Biochemist: A helical glutamate, ringed by hydrogen bonds from the nanobody in the model, stands out at this site on a TfoX N-terminal domain-containing protein from Planctomycetota.

The target sequence is: MAYNEEISSRIFRLLRRRKGLSGKKMFGGFAYLLHGNLCCGVRDDYLILRVGPDAYQQFLQSPHTREFAPAGRVMRGWVVVEQEGFEGEDDLQRLITQAVDFTLSLPPKDAA

The starting nanobody is: QGQLVESGGGLVQPGGSLRLSCADAGDISGAYYLAWYRQAPGKERELVARINILDYTNYADFVKGRFTISRDNAKSTLYLQMNSLKPEDTAMYYCARSDFVSFSGPTYRYWGQGTRVTVSA

Computed backbone of the complex, before any changes:
């Protein structure tokens, strides 16, 4: 398992007061969940975002952004953002907010 | 803001055990790292153990398996189980909390007032 804790802690500061937040080892790194639904994560030095099918193609056109293909299978609705794409806190906040908004549109998977 | 309050210190004979507790009024589930530090008289404060949000732990070399850090998020409490205590473990023990990690590691912005551990015959 390898993930940059500076990046993970920056994400945590944005999410720590959200209801239903949990975290687990996933994707060879660390992932955050909201109400049991995967939201975003970190592996090595890159950000993994669940943006959903509607925003997916538009996100792929963004600089420093590429498809997420763990184990060689593309996960539609998910993108990777390289570190250059979230160097600023404002950039990270915008990206995380998009993933949160999509994730909160999903039915909760936990009983609360 | 976290207000951290340690307890469980005391006087113990060599070879004995103590369990330190650290209550966090600010809910420890919101901390990225929690840690125990100690400071013996005339010495600098030093890390004893730390635990992150995934329960990954790190221990100082002098611990050598004698101490165990743990936490209970439901009770908002951090613990240090201290076994096989030696006179060298005599110190003031502090809990600390970090909400983020920098290039040089966790940055501990919140500290308790400490609980004294004395190990002597």

Numbering runs sequentially along each chain, with no antibody scheme. How do the two fit together?

Structural biologist: Every structure and every effect on binding here is a computational judgment from a prediction of the interface, not a measurement. That glutamate is the target's Glu5, on a helix that also presents Glu6, Ser8, Ser9, Phe12, Arg13 and Arg16. Nearby strands supply Gly23, Lys24, Lys25, Phe30 and the target's own Tyr32. The nanobody's CDR1 and CDR3 lie against the helix, while CDR2 reaches across to the strands. Each trial is compared with the parent sequence, meaning the best design up to that point.

Biochemist: What happens on changing the nanobody's tyrosine 32 to isoleucine, in CDR1?

Structural biologist: Predicted affinity decreases. The tyrosine hydrogen bonds to the target's Glu5 and Ser8 and rests against them, Ser9 and Phe12. Isoleucine has neither the ring nor the hydroxyl, which may explain the loss, though the variant cannot be placed reliably on the target. The tyrosine stays.

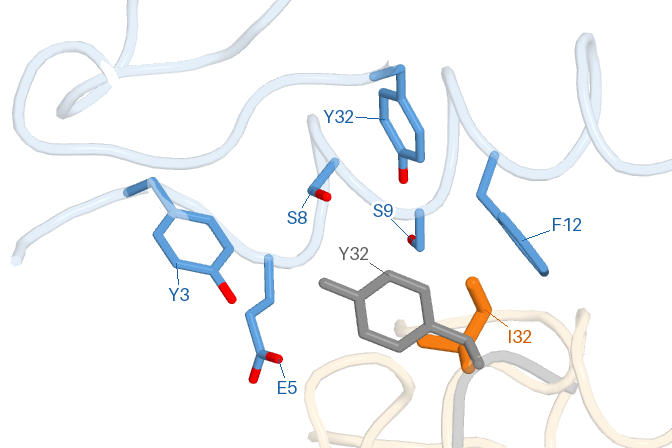
Tyrosine 32 to isoleucine, laid onto the parent's pose, with the old side chain gray, the new one orange, and target residues including Glu5, Ser8 and Phe12 blue. Dashes in these pictures mark polar contacts in a single prediction; only those that persist from model to model count as bonds in the text.

Biochemist: How about isoleucine 53 to asparagine in CDR2, with phenylalanine 100 to glutamate in CDR3?

Structural biologist: That variant is predicted to bind worse and is dropped. In the parent sequence, Ile53 sits against the target's Phe12, Phe30 and Tyr32, and Phe100 lies along its Arg13. No dependable arrangement emerges for the variant. Making both side chains polar plausibly sacrifices hydrophobic packing, but their effects cannot be separated.

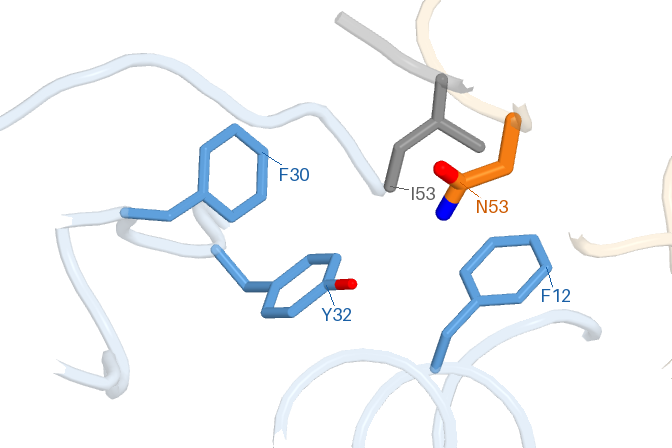
Isoleucine 53 to asparagine, with the target's Phe12, Phe30 and Tyr32.

Biochemist: And the nanobody's tyrosine 32 to phenylalanine?

Structural biologist: Predicted affinity is far lower, so the parent sequence stands. Phenylalanine keeps the ring and lacks only the hydroxyl, which suggests that the hydrogen bonds to the target's Glu5 and Ser8 matter greatly. That remains an inference, since the variant's position is too uncertain to read contacts from.

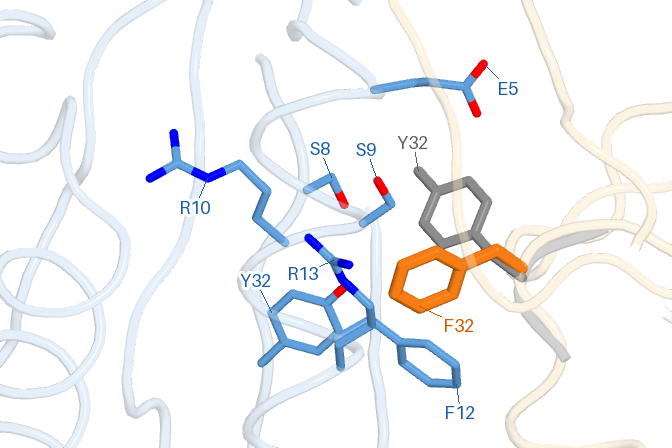
Tyrosine 32 to phenylalanine, laid onto the parent's pose near the target's Glu5, Ser8, Ser9 and Phe12.

Biochemist: What does phenylalanine 103 to arginine do in CDR3?

Structural biologist: Predicted affinity is essentially unchanged. Phe103 only grazes the target's Glu6, and so does the arginine. Opposite charges could attract, but no salt bridge appears, and the substitution is not kept.

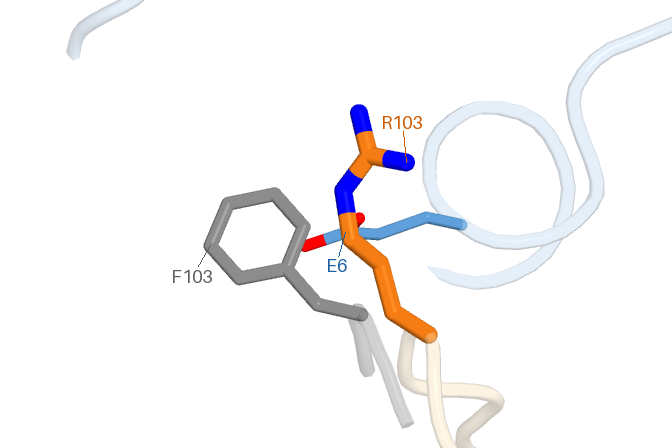
Phenylalanine 103 to arginine, beside the target's Glu6.

Biochemist: What about tyrosine 32 to leucine in CDR1?

Structural biologist: It is predicted to bind worse and is set aside. The model settles on no trustworthy complex. Leucine offers hydrophobic bulk, but like isoleucine and phenylalanine it cannot replace the side-chain hydrogen bonds to the target's Glu5 and Ser8. Why phenylalanine fares worst of these is not evident from the contacts.

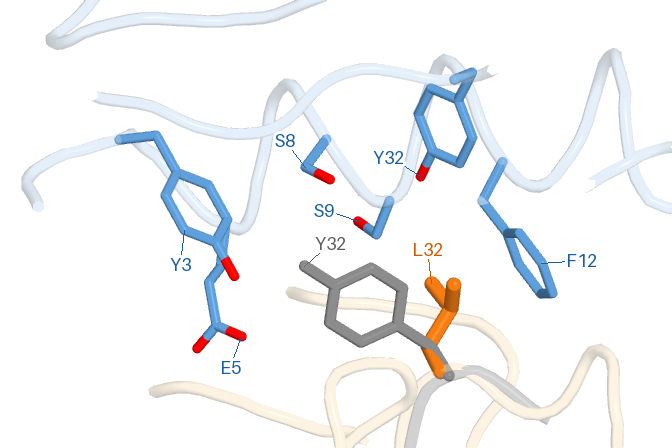
Tyrosine 32 to leucine, laid onto the parent's pose near the target's Glu5, Ser8, Ser9 and Phe12.

Biochemist: Suppose CDR3 takes phenylalanine 100 to tyrosine together with phenylalanine 103 to lysine?

Structural biologist: Predicted affinity increases, and both substitutions enter the parent sequence. Tyr100 still lies along the target's Arg13, and now also touches and hydrogen bonds to Glu6. Lys103 settles against that same glutamate, which the phenylalanine only brushed. Elsewhere, the nanobody's Leu54 loses contact with the target's Lys24. A hydroxyl and a positive charge both seem suited to an acidic neighbor, but neither substitution can take the credit alone.

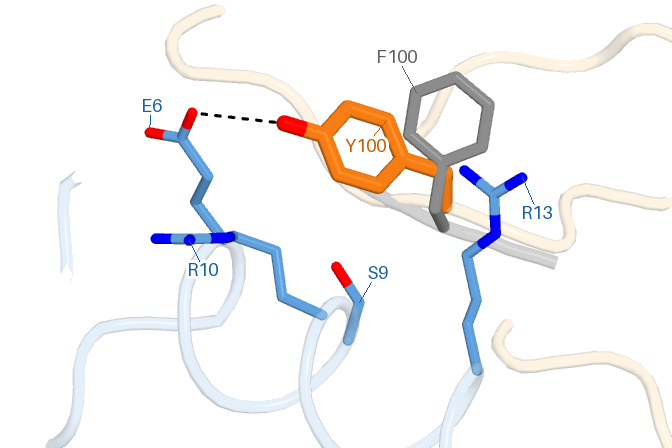
Phenylalanine 100 to tyrosine, with the target's Glu6, Ser9, Arg10 and Arg13.

Biochemist: In CDR2, what comes of isoleucine 53 to leucine plus tyrosine 56 to asparagine?

Structural biologist: The pair is predicted to bind better and is carried forward. Leu53 stays against the target's Phe12 and Phe30 but leaves its Tyr32. Asn56 hardly reaches the target's Lys25, giving up the tyrosine's hydrogen bond and packing. Meanwhile, Leu54 regains the target's Lys24, and the nanobody's Asp99 gains contact with Phe12 and Arg13 on the helix. The target's Arg16 loses a backbone hydrogen bond with the nanobody's Gly30, but is also relieved of the nearby positive charge of CDR3's Arg97. The loops may simply seat better overall.

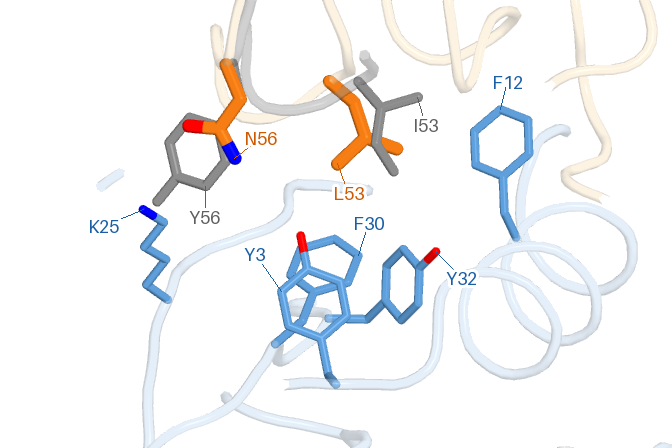
Isoleucine 53 to leucine and tyrosine 56 to asparagine, with the target's Phe12, Lys25, Phe30 and Tyr32.

Biochemist: What if only one is reversed, asparagine 56 to tyrosine?

Structural biologist: Predicted affinity stays about level, so Asn56 remains. The tyrosine recovers its hydrogen bond and packing with the target's Lys25 and also touches Met1, to no evident benefit. This points to Leu53 as the likelier source of the previous gain, perhaps because its different branching fits the target's phenylalanines better.

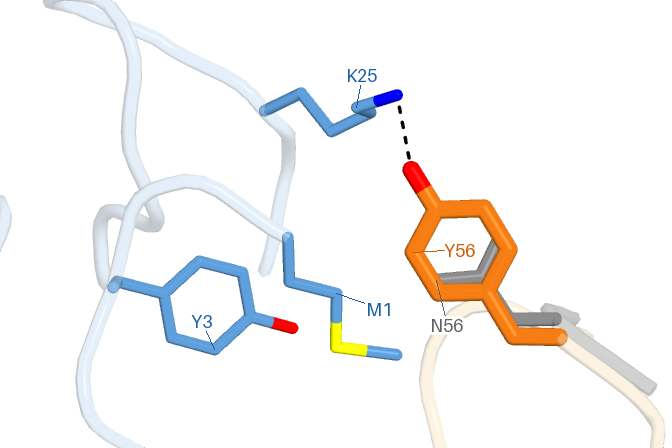
Asparagine 56 to tyrosine, with the target's Met1, Tyr3 and Lys25.

Biochemist: How does tyrosine 33 to glycine in CDR1 fare alongside aspartate 99 to asparagine in CDR3?

Structural biologist: Predicted affinity decreases sharply, and neither is kept. In the parent sequence, Tyr33 lies against the target's Glu5 and hydrogen bonds to it, while Asp99 touches Phe12 and Arg13 and forms a salt bridge with Arg16. The variant docks differently, with Gly33 and Asn99 both making backbone hydrogen bonds to the target's Glu5. Losing the ring and the negative charge together probably undermines the original arrangement, though the share of each is unknown.

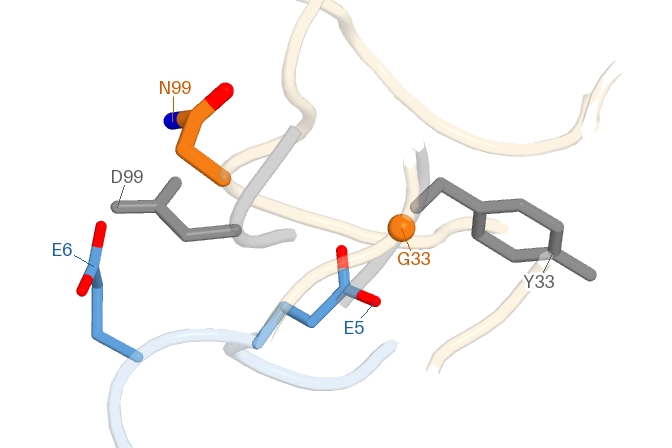
Tyrosine 33 to glycine and aspartate 99 to asparagine, with the old binder laid onto the new pose beside the target's Glu5 and Glu6.

Biochemist: And asparagine 52 to arginine, in CDR2?

Structural biologist: Predicted affinity is lower, so the asparagine stays. Asn52 hydrogen bonds to the target's Glu5. Arginine makes a salt bridge there, but also brings its charge close to the target's Lys25. The nanobody's Tyr32 and Asp99 lose packing against the helix, and its Arg97 again approaches the target's Arg16. Crowding and repulsion seem to outweigh the salt bridge and the contacts regained by the nanobody's Gly30 and Leu53.

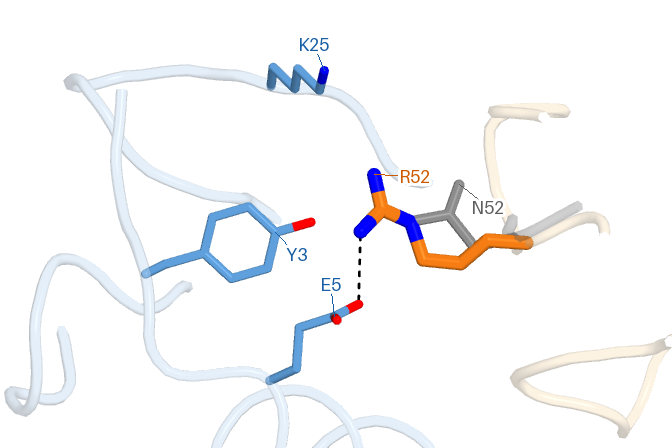
Asparagine 52 to arginine, with the target's Tyr3, Glu5 and Lys25.

Biochemist: What follows from serine 98 to threonine, in CDR3?

Structural biologist: Predicted affinity is higher, and Thr98 joins the parent sequence. Neither residue keeps up a contact with the target. Next door, Asp99 gains a backbone hydrogen bond with the target's Arg13, and the nanobody's Arg109 no longer sits close to that like charge. Tyr100, however, lets go of the target's Glu6. The branched threonine may adjust the loop's shape, but the contacts offer no direct explanation.

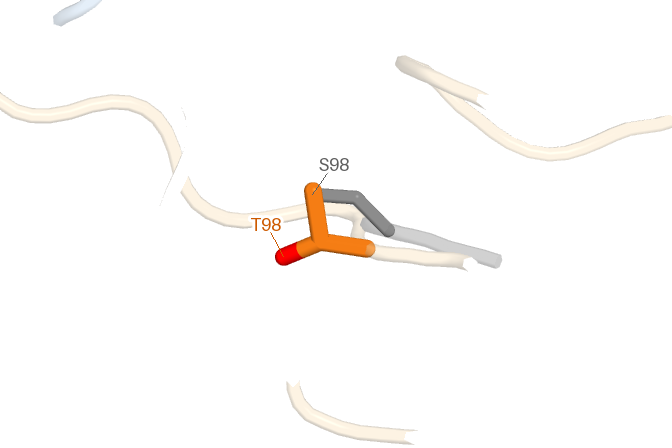
Serine 98 to threonine, with no target residue near enough to be drawn.

Biochemist: How about glycine 30 to aspartate, in CDR1?

Structural biologist: The variant is predicted to bind worse, and glycine is retained. Gly30 skims the target's Phe12, while aspartate skims both Phe12 and Arg16 without forming a salt bridge. Such light contacts explain little. Possibly the loop needs glycine's backbone freedom.

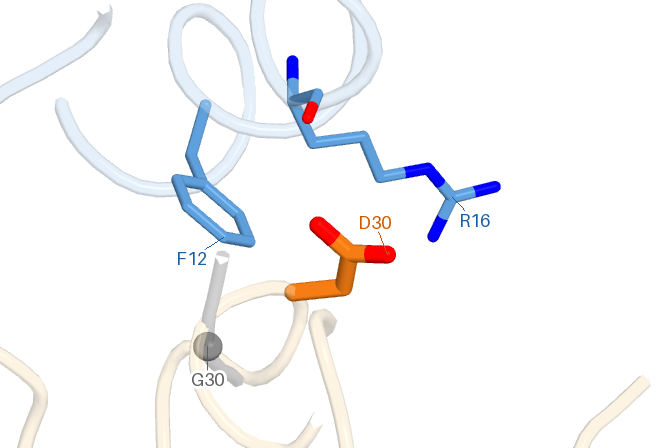
Glycine 30 to aspartate, with the target's Phe12 and Arg16.

Biochemist: In the same loop, what about serine 29 to glycine with tyrosine 32 to leucine?

Structural biologist: There is a large decrease in predicted affinity, and both are discarded. Position 29 has no persistent contact either way. Leu32 still meets the target's Ser9 and Phe12, but lacks the tyrosine's hydrogen bonds and its packing with Glu5, Ser8 and Phe30. The nanobody's Asn52 and Val101 also lose their hydrogen bonds to Glu5 and Ser9, respectively. Leucine's earlier result makes it the main suspect, though Gly29 may contribute.

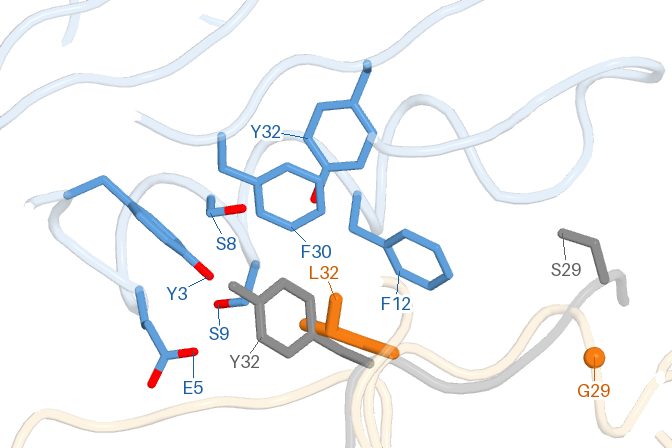
Serine 29 to glycine and tyrosine 32 to leucine, with target residues including Glu5, Ser8, Ser9 and Phe12.

Biochemist: And the nanobody's tyrosine 32 to histidine?

Structural biologist: It is predicted to bind far worse, leaving the parent sequence as it is. Histidine is aromatic and can hydrogen bond, but it is shorter and probably cannot reach the target's Glu5 and Ser8 as tyrosine does. The prediction gives no reliable placement to check that against.

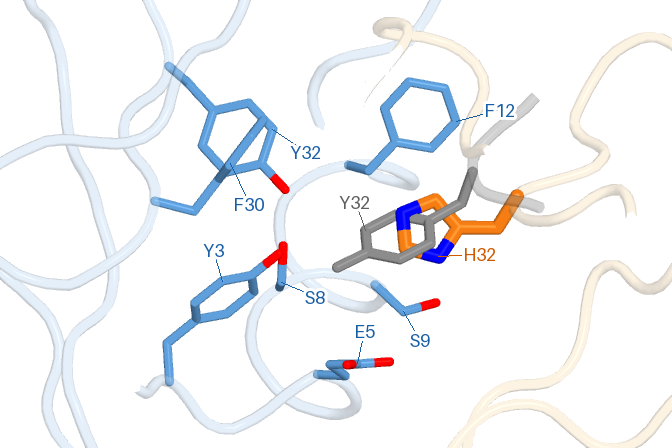
Tyrosine 32 to histidine, with target residues including Glu5, Ser8, Phe12 and Phe30.

Biochemist: What happens with tyrosine 32 to lysine in CDR1 and leucine 54 to valine in CDR2?

Structural biologist: Predicted affinity is much lower, so neither goes forward. In the parent sequence, Leu54 spreads over the target's Gly23, Lys24, Lys25 and Phe30. Valine may be too short for that, and lysine, though opposite in charge to the target's Glu5, lacks tyrosine's flat ring. With the complex poorly defined, I cannot divide the loss between them.

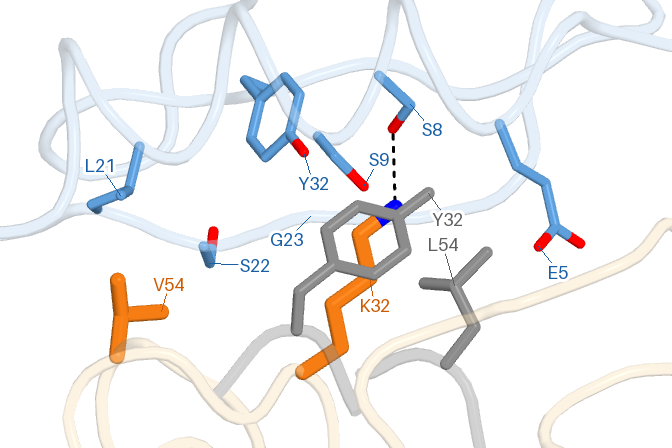
Tyrosine 32 to lysine and leucine 54 to valine, with target residues including Glu5, Ser8, Ser9 and Gly23.

Biochemist: How about valine 101 to threonine with serine 102 to arginine, in CDR3?

Structural biologist: Predicted affinity decreases steeply, and the pair is dropped. Thr101 keeps valine's contact with the target's Glu5 and the backbone hydrogen bond to Ser9, but no longer nestles against that serine. Arg102 just brushes the target's Glu6, whereas Ser102 has no lasting contact. Elsewhere, Asp99 loses its hold on the target's Arg13, Leu54 leaves the target's Gly23, and Arg97 nears the target's Arg16. Either substitution could be unsettling the loop.

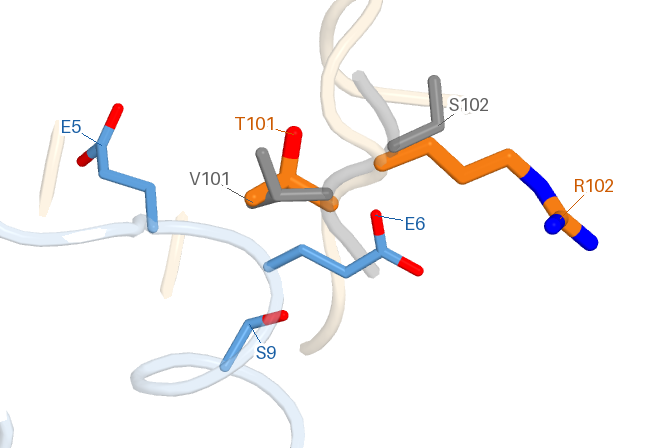
Valine 101 to threonine and serine 102 to arginine, with the target's Glu5, Glu6 and Ser9.

Biochemist: Which design ranks highest overall?

Structural biologist: The one carrying Leu53, Asn56, Thr98, Tyr100 and Lys103. It is predicted to bind far better than the start, with moderate confidence in the modelled interface.

Its sequence is: QGQLVESGGGLVQPGGSLRLSCADAGDISGAYYLAWYRQAPGKERELVARINLLDNTNYADFVKGRFTISRDNAKSTLYLQMNSLKPEDTAMYYCARTDYVSKSGPTYRYWGQGTRVTVSA

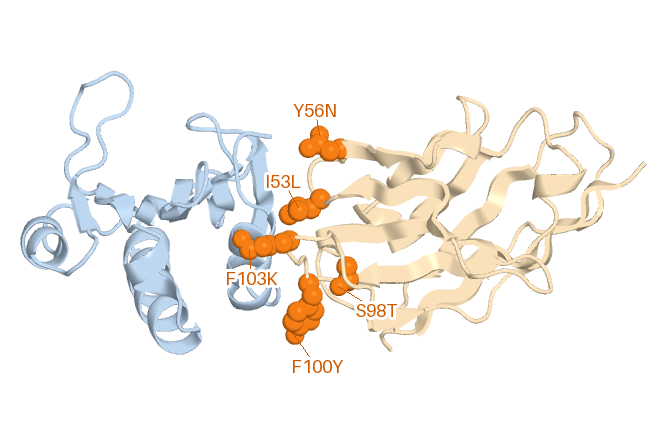
The whole final complex, with the target pale blue, the nanobody pale orange, and side chains that differ from the start as orange spheres.

Biochemist: So what does this target want from a binder?

Structural biologist: The predictions favor neutral hydrogen-bonding partners around the target's Glu5, supplied by the nanobody's Tyr32, Tyr33 and Asn52. The case is strongest for Tyr32, whose ring and hydroxyl both appear to count. They also favor leucines at 53 and 54 against the target's Phe12, Phe30 and neighboring strand. In CDR3, they favor an acidic Asp99 facing the target's Arg16, an aromatic residue at 100 along its Arg13, and a compact, hydrophobic Val101 over its Ser9, with Thr98 apparently helping indirectly. Positions 56 and 103 look more tolerant.

On the nanobody, the predictions argue against replacing Tyr32, putting arginine at 52 or aspartate at 30, and removing Tyr33's ring together with Asp99's charge. They also disfavor the paired substitutions that make 53 or 101 polar. A new salt bridge seems a poor trade here when it costs the packing around it.